Designing a minibinder against ComFB

The binder covers a largely helical surface of the late competence development protein ComFB, from Burkholderiales. Phenylalanine, alanine and methionine side chains form a nonpolar strip there, bordered by glutamate, glutamine and arginine.

The target sequence is: MSSEFAGIRNYQERAVFDAVRTWRDHYPLISDDLLPDVACVALNRLPARYIRHEVDLVFYQSEKERLMAERLVASAVGFAFEFVQARTAMRARA

The starting design, an 84-residue minibinder, is: MTYEEMAETIARLFEFLAEETGNPEHRRIYREAARKIRKLGKRPVSPEVQRKLAALEKELEKLGEPEAIMYARLLVRFANEAAQ

The binder's first helix lies along the target from Ser75 to Met90, while its fourth helix meets target Arg45, Phe83, Met90 and Arg93. All structures and binding effects here are model predictions, so experiments might show something different. Each trial makes a mutation in the best design so far, called the reference, and is compared with it.

Is A82L deleterious to binding of the target? No, it is predicted to be neutral. Binder Ala82, near the end of the fourth helix, only grazes target Arg93, and the longer leucine rests against it. The added contact brings no clear benefit, so the starting design remains the reference.

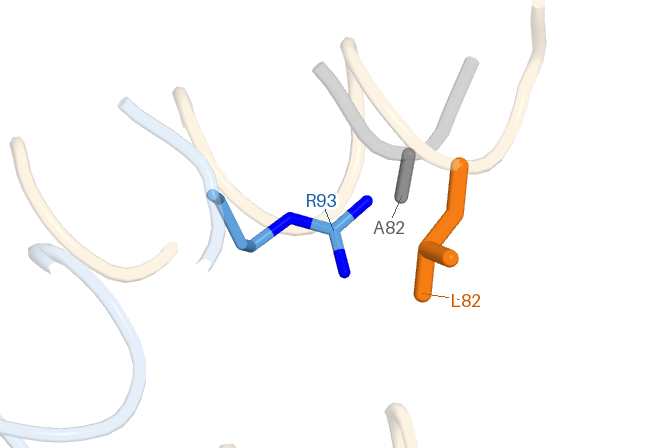
A82L beside target Arg93, with the old side chain in gray, the new one in orange and the target in blue. These views use one predicted model apiece and draw its polar contacts as dashes; the text counts only contacts that most of the models share.

Is the effect of L13A on affinity positive, negative, or null? Strongly negative, by prediction. Leu13, in the binder's first helix, sits against target Phe79, Glu82 and Phe83. The alanine variant cannot be placed reliably on the target, perhaps because a methyl group is too small to fill the space beside those rings. Leucine stays.

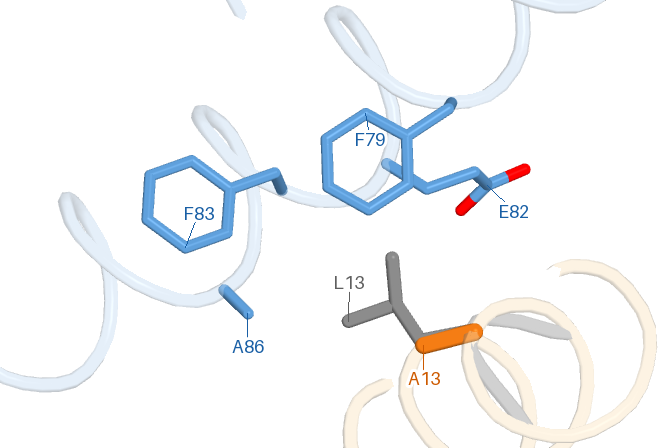
L13A laid onto the reference pose, with target Phe79, Glu82, Phe83 and Ala86.

So if I introduce F16Q, does binding go down? Yes, predicted binding drops sharply. Binder Phe16, a turn further along the first helix, covers target Ser75, Gly78 and Phe79. Glycine leaves a shallow patch on a helix that a flat ring can cover well. Flexible, polar glutamine probably cannot do the same, though its variant yields no dependable complex to inspect. The mutation is dropped.

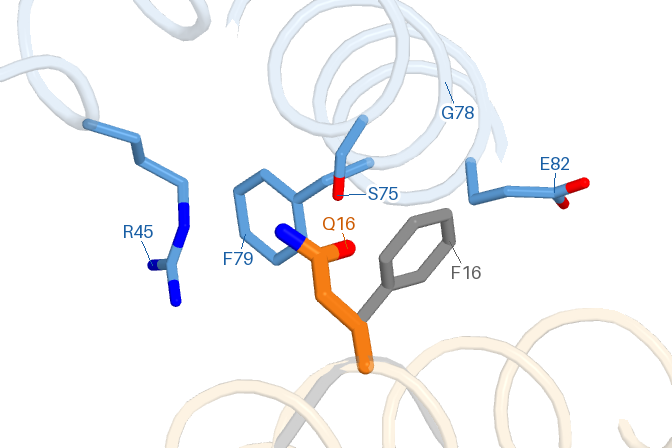
F16Q superimposed on the reference pose, near target Ser75, Gly78 and Phe79.

How does the L13N variant bind the target compared with the reference? It is predicted to bind far more weakly, and its position on the target is uncertain. Asparagine is close to leucine in size, but would bring a polar amide against target Phe79 and Phe83. This suggests that the site needs nonpolar character as well as bulk, and the reference stands.

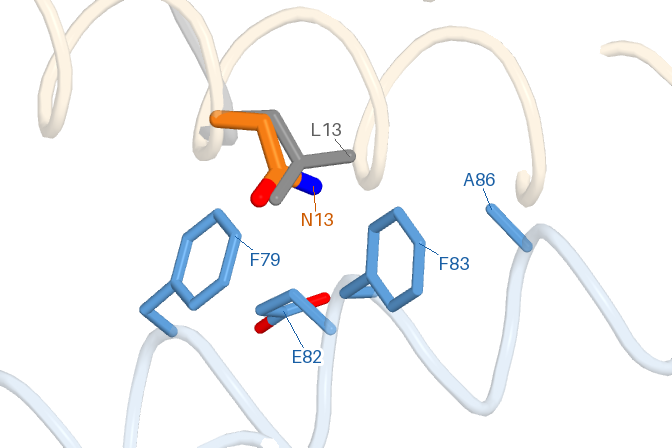
L13N overlaid on the reference pose, among target Phe79, Glu82, Phe83 and Ala86.

What's the binding outcome of F16L? A large predicted reduction. Leucine keeps binder position 16 hydrophobic, yet no trustworthy arrangement emerges to replace the ring's contacts with target Ser75, Gly78 and Phe79. Taken with the glutamine result, this points to the breadth and flatness of phenylalanine, which is retained.

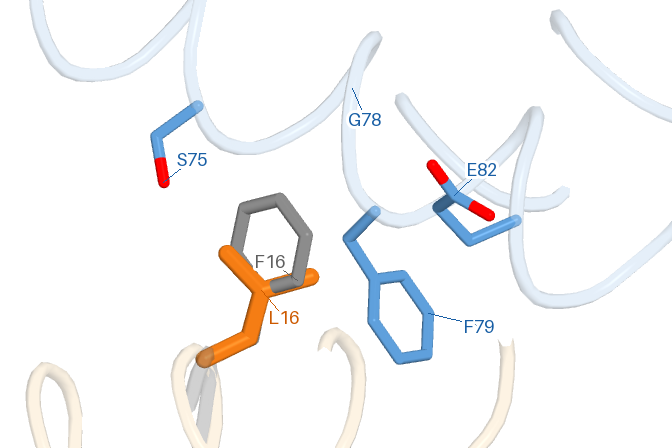
F16L laid onto the reference pose, with target Ser75, Gly78, Phe79 and Glu82.

Could you describe how L13R fares against the reference? It fares far worse in the prediction, with no settled binding position. Arginine would push a long, charged side chain into the space leucine occupies beside target Phe79 and Phe83. Crowding and the cost of burying a charge plausibly outweigh any attraction to target Glu82. The binder keeps Leu13.

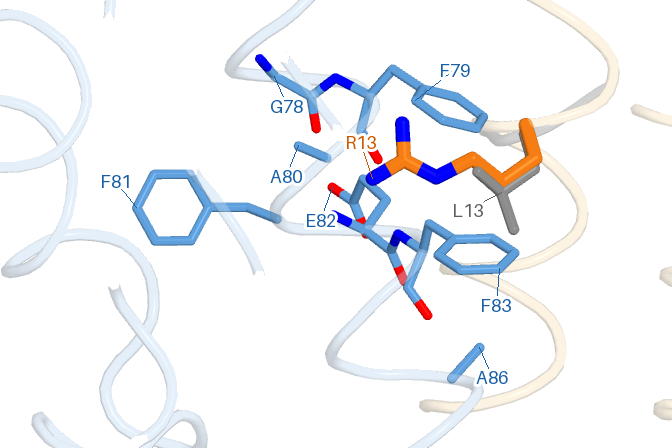
L13R superimposed on the reference pose, with target residues including Phe79, Glu82 and Phe83.

Does M6W harm binding of the target? Yes, it is predicted to be highly deleterious. Binder Met6, early in the first helix, lies against target Ala86 and Met90. Methionine can bend to fit between helices, whereas the rigid tryptophan ring may be too bulky here. The variant's modelled complex is too uncertain to confirm this, and it is set aside.

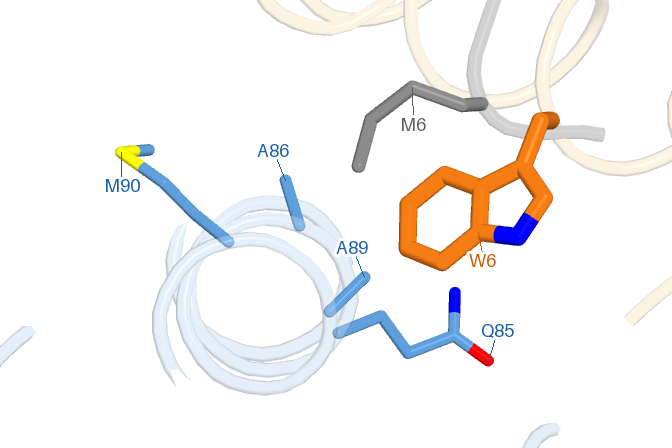
M6W beside target Gln85, Ala86, Ala89 and Met90.

Does Y71V have a positive, negative, or null effect on affinity? A large positive one, as computed. Tyr71, in the binder's fourth helix, leans on target Phe83, while the smaller valine merely brushes target Phe79. Elsewhere, binder Leu17 now meets target Phe79 and binder Leu74 meets target Phe83, although binder Met6 loses touch with target Met90. A likely reading is that the bulky tyrosine holds its neighbors away from the target's rings. The Y71V variant becomes the reference.

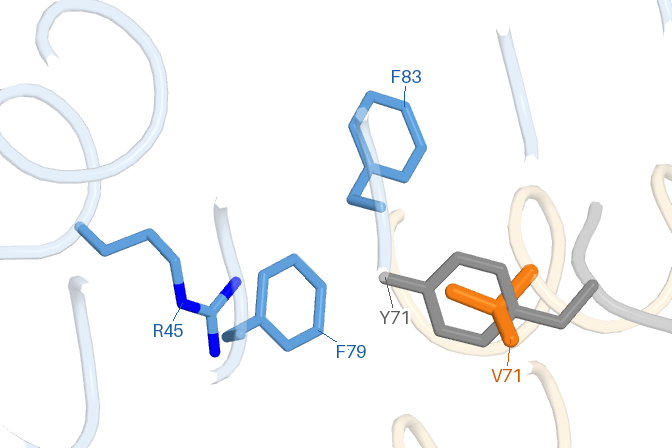
Y71V with target Arg45, Phe79 and Phe83.

If I now introduce R77F, does binding go down? Yes, it is expected to fall steeply. Both arginine and phenylalanine at this fourth-helix position contact target Met90. The variant gains a backbone hydrogen bond from binder Met1 to target Arg93, a salt bridge from binder Glu81 to the same arginine, and closer contact between binder Val71 and target Phe79. However, binder Phe78 comes away from target Met90 and Arg93, a loss that may outweigh those gains. R77F is not kept.

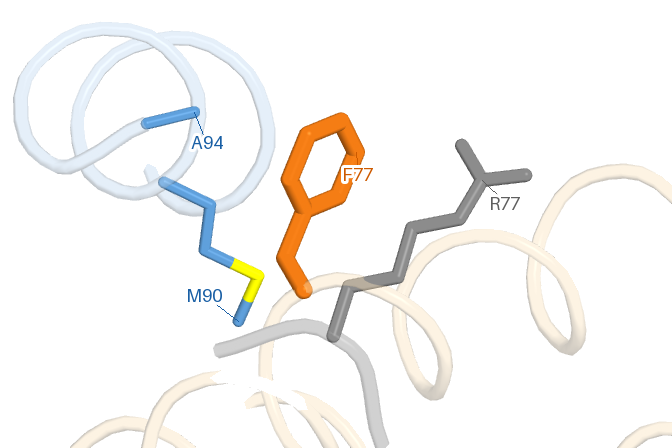
R77F near target Met90 and Ala94.

How does M6V bind compared with the reference? Much more weakly, according to the model. Binder Met6 rests on target Ala86 in the reference, and with valine there is no reliable docked structure. Short, branched valine may fail to reach the target, and it is also less suited to a helix. Since tryptophan fares badly too, the position seems to want a long, slender side chain. Methionine remains.

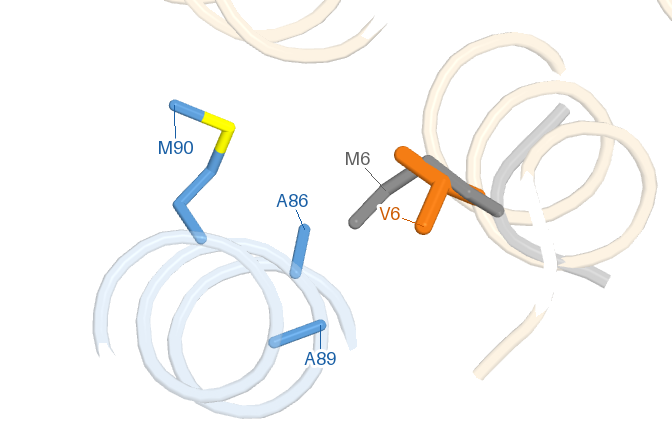
M6V with target Ala86, Ala89 and Met90.

What is the outcome of L74V for binding? No meaningful shift is predicted. Leu74, in the binder's fourth helix, touches target Phe83 and Met90, while the shorter valine reaches only Met90. Leucine's contact with that ring apparently adds little. With no clear gain, the reference is unchanged.

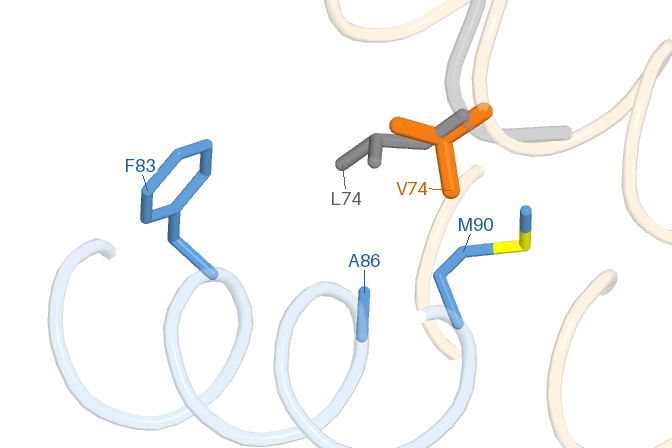
L74V beside target Phe83, Ala86 and Met90.

Briefly, how does L13V fare against the target compared with the reference? It is predicted to fare worse. Valine keeps leucine's contacts with target Phe79 and Glu82 but falls short of Phe83. Binder Leu74 also loses that ring, although binder Val71 picks it up and binder Phe16 reaches target Glu82. A smaller hydrophobic side chain seems to do only part of leucine's job, so it is not adopted.

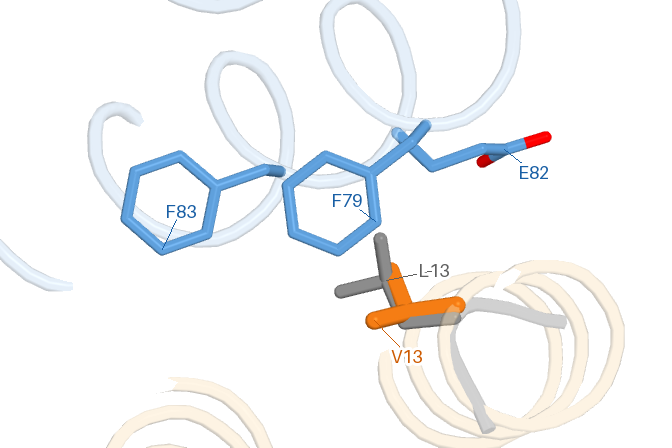
L13V among target Phe79, Glu82 and Phe83.

Is L13Q deleterious to binding? Yes, severely so in the prediction. Glutamine still contacts target Phe79, Glu82 and Phe83, and adds a hydrogen bond to the backbone of Glu82. Binder Thr9 trades its packing against that glutamate for a hydrogen bond, while binder Glu20 meets target Ser75 and binder Val71 meets target Phe79. These contacts alone do not explain the drop, which may reflect the cost of stripping water from an amide. Leu13 stays.

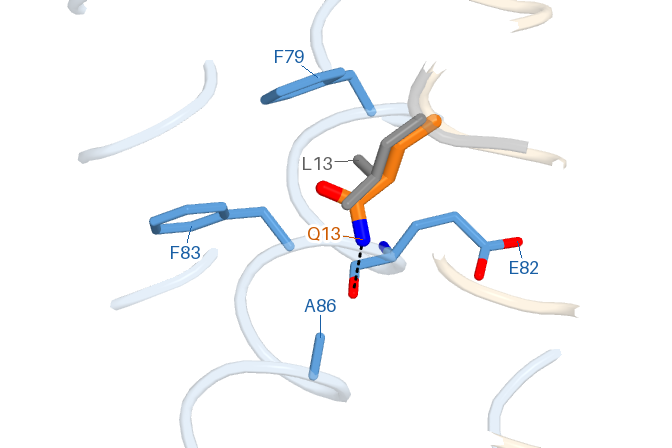
L13Q with target Phe79, Glu82, Phe83 and Ala86.

Is the effect of R77E on affinity positive, negative, or null? Positive, by prediction. Glutamate lies against target Met90 as arginine does, so the contacts offer no explanation. A negative charge may suit the neighborhood of target Arg87 and Arg93, an advantage that uncharged phenylalanine would lack, but no new salt bridge appears. R77E joins Y71V in the reference.

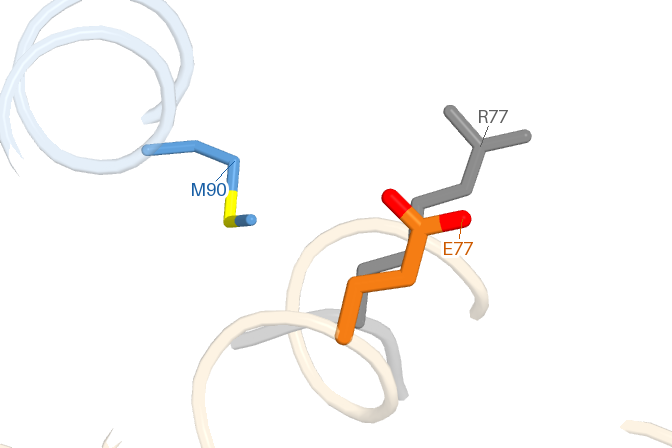
R77E next to target Met90.

And if I introduce M1V, does binding go down? Yes, computed binding drops a long way. Met1, in the loop at the binder's amino terminus, spans target Gln85 and Ala89. Valine holds only Ala89, and binder Phe78 loses its own contact with that alanine. Methionine's reach toward target Gln85 may be what matters, and the reference keeps it.

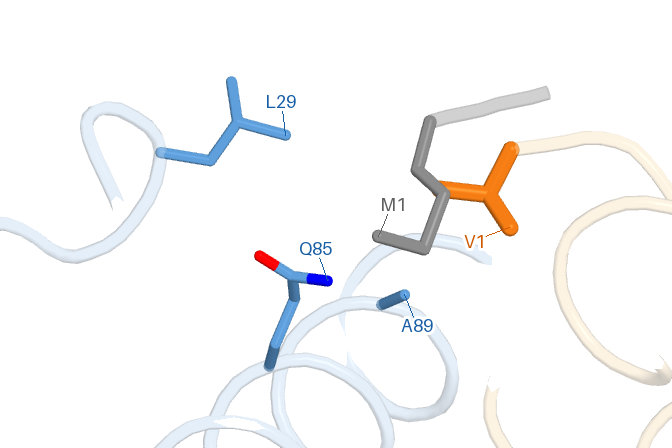
M1V with target Leu29, Gln85 and Ala89.

How does the E67R variant bind relative to the reference? It is modelled as binding far more weakly. Glu67, in the binder's fourth helix, forms a salt bridge with target Arg45. Reversing the charge would turn that attraction into repulsion, which probably explains why the variant finds no convincing position on the target. Glutamate is retained.

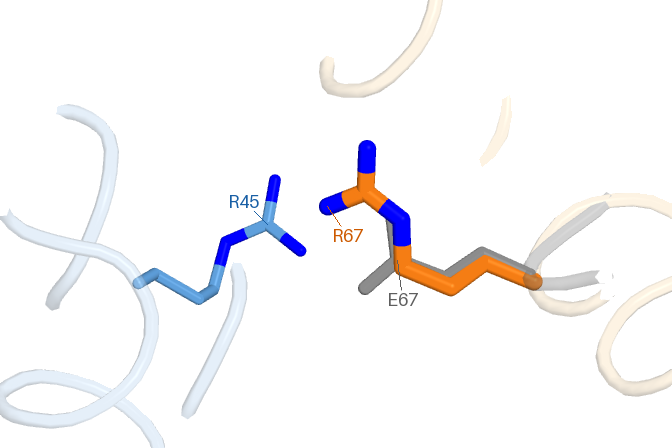
E67R beside target Arg45.

What's the binding outcome of L74W? A predicted improvement. Tryptophan keeps leucine's contacts with target Phe83 and Met90 and extends to target Ala86 and Arg87. Binder Met6 regains target Met90, and binder Glu81 settles against target Arg93 with a salt bridge, while binder Phe78 loses target Ala89. Since valine and leucine perform alike here, the benefit may require a side chain broad enough to span this stretch of helix. L74W is carried forward.

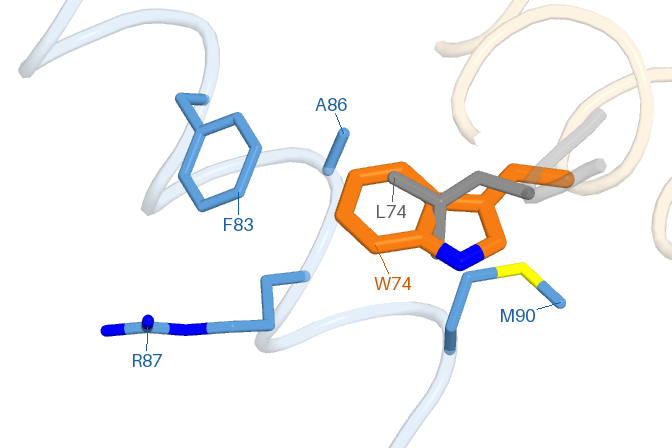
L74W among target Phe83, Ala86, Arg87 and Met90.

The best design overall combines Y71V, L74W and R77E. It is predicted to bind far better than the start, and its interface is modelled with confidence.

Its sequence is: MTYEEMAETIARLFEFLAEETGNPEHRRIYREAARKIRKLGKRPVSPEVQRKLAALEKELEKLGEPEAIMVARWLVEFANEAAQ

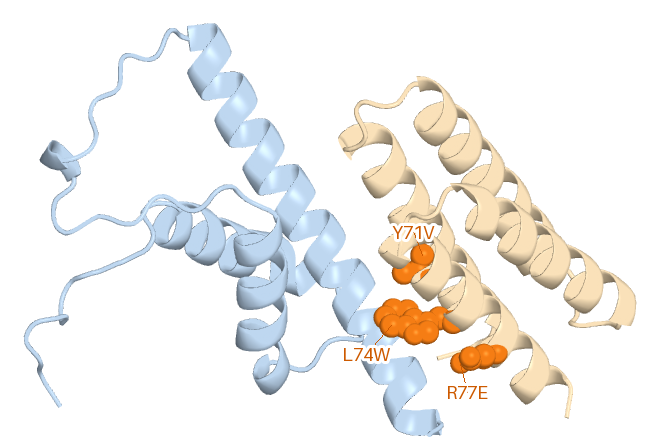
The whole final complex, with the target in pale blue, the binder in pale orange and the side chains changed by Y71V, L74W and R77E as orange spheres.

What, then, does this target want from a binder? The predictions favor a closely fitted nonpolar center on the binder's first helix, with leucine at position 13 against target Phe79 and Phe83, and phenylalanine at 16 over target Gly78. Flexible methionines at binder positions 1 and 6 suit the stretch from target Gln85 to Met90. On the fourth helix, they favor a small side chain such as valine at 71, a broad tryptophan at 74, and glutamates at 67, facing target Arg45, and at 77, beside target Met90.

The same predictions argue against shorter, polar or charged replacements for binder Leu13, against removing the ring at 16, and against reversing the charge at 67. They also disfavor valine at 1 or 6, tryptophan at 6 and phenylalanine at 77. Extra contacts alone do not ensure better predicted binding, so each side chain is best chosen for the size, shape and polarity of the patch it faces.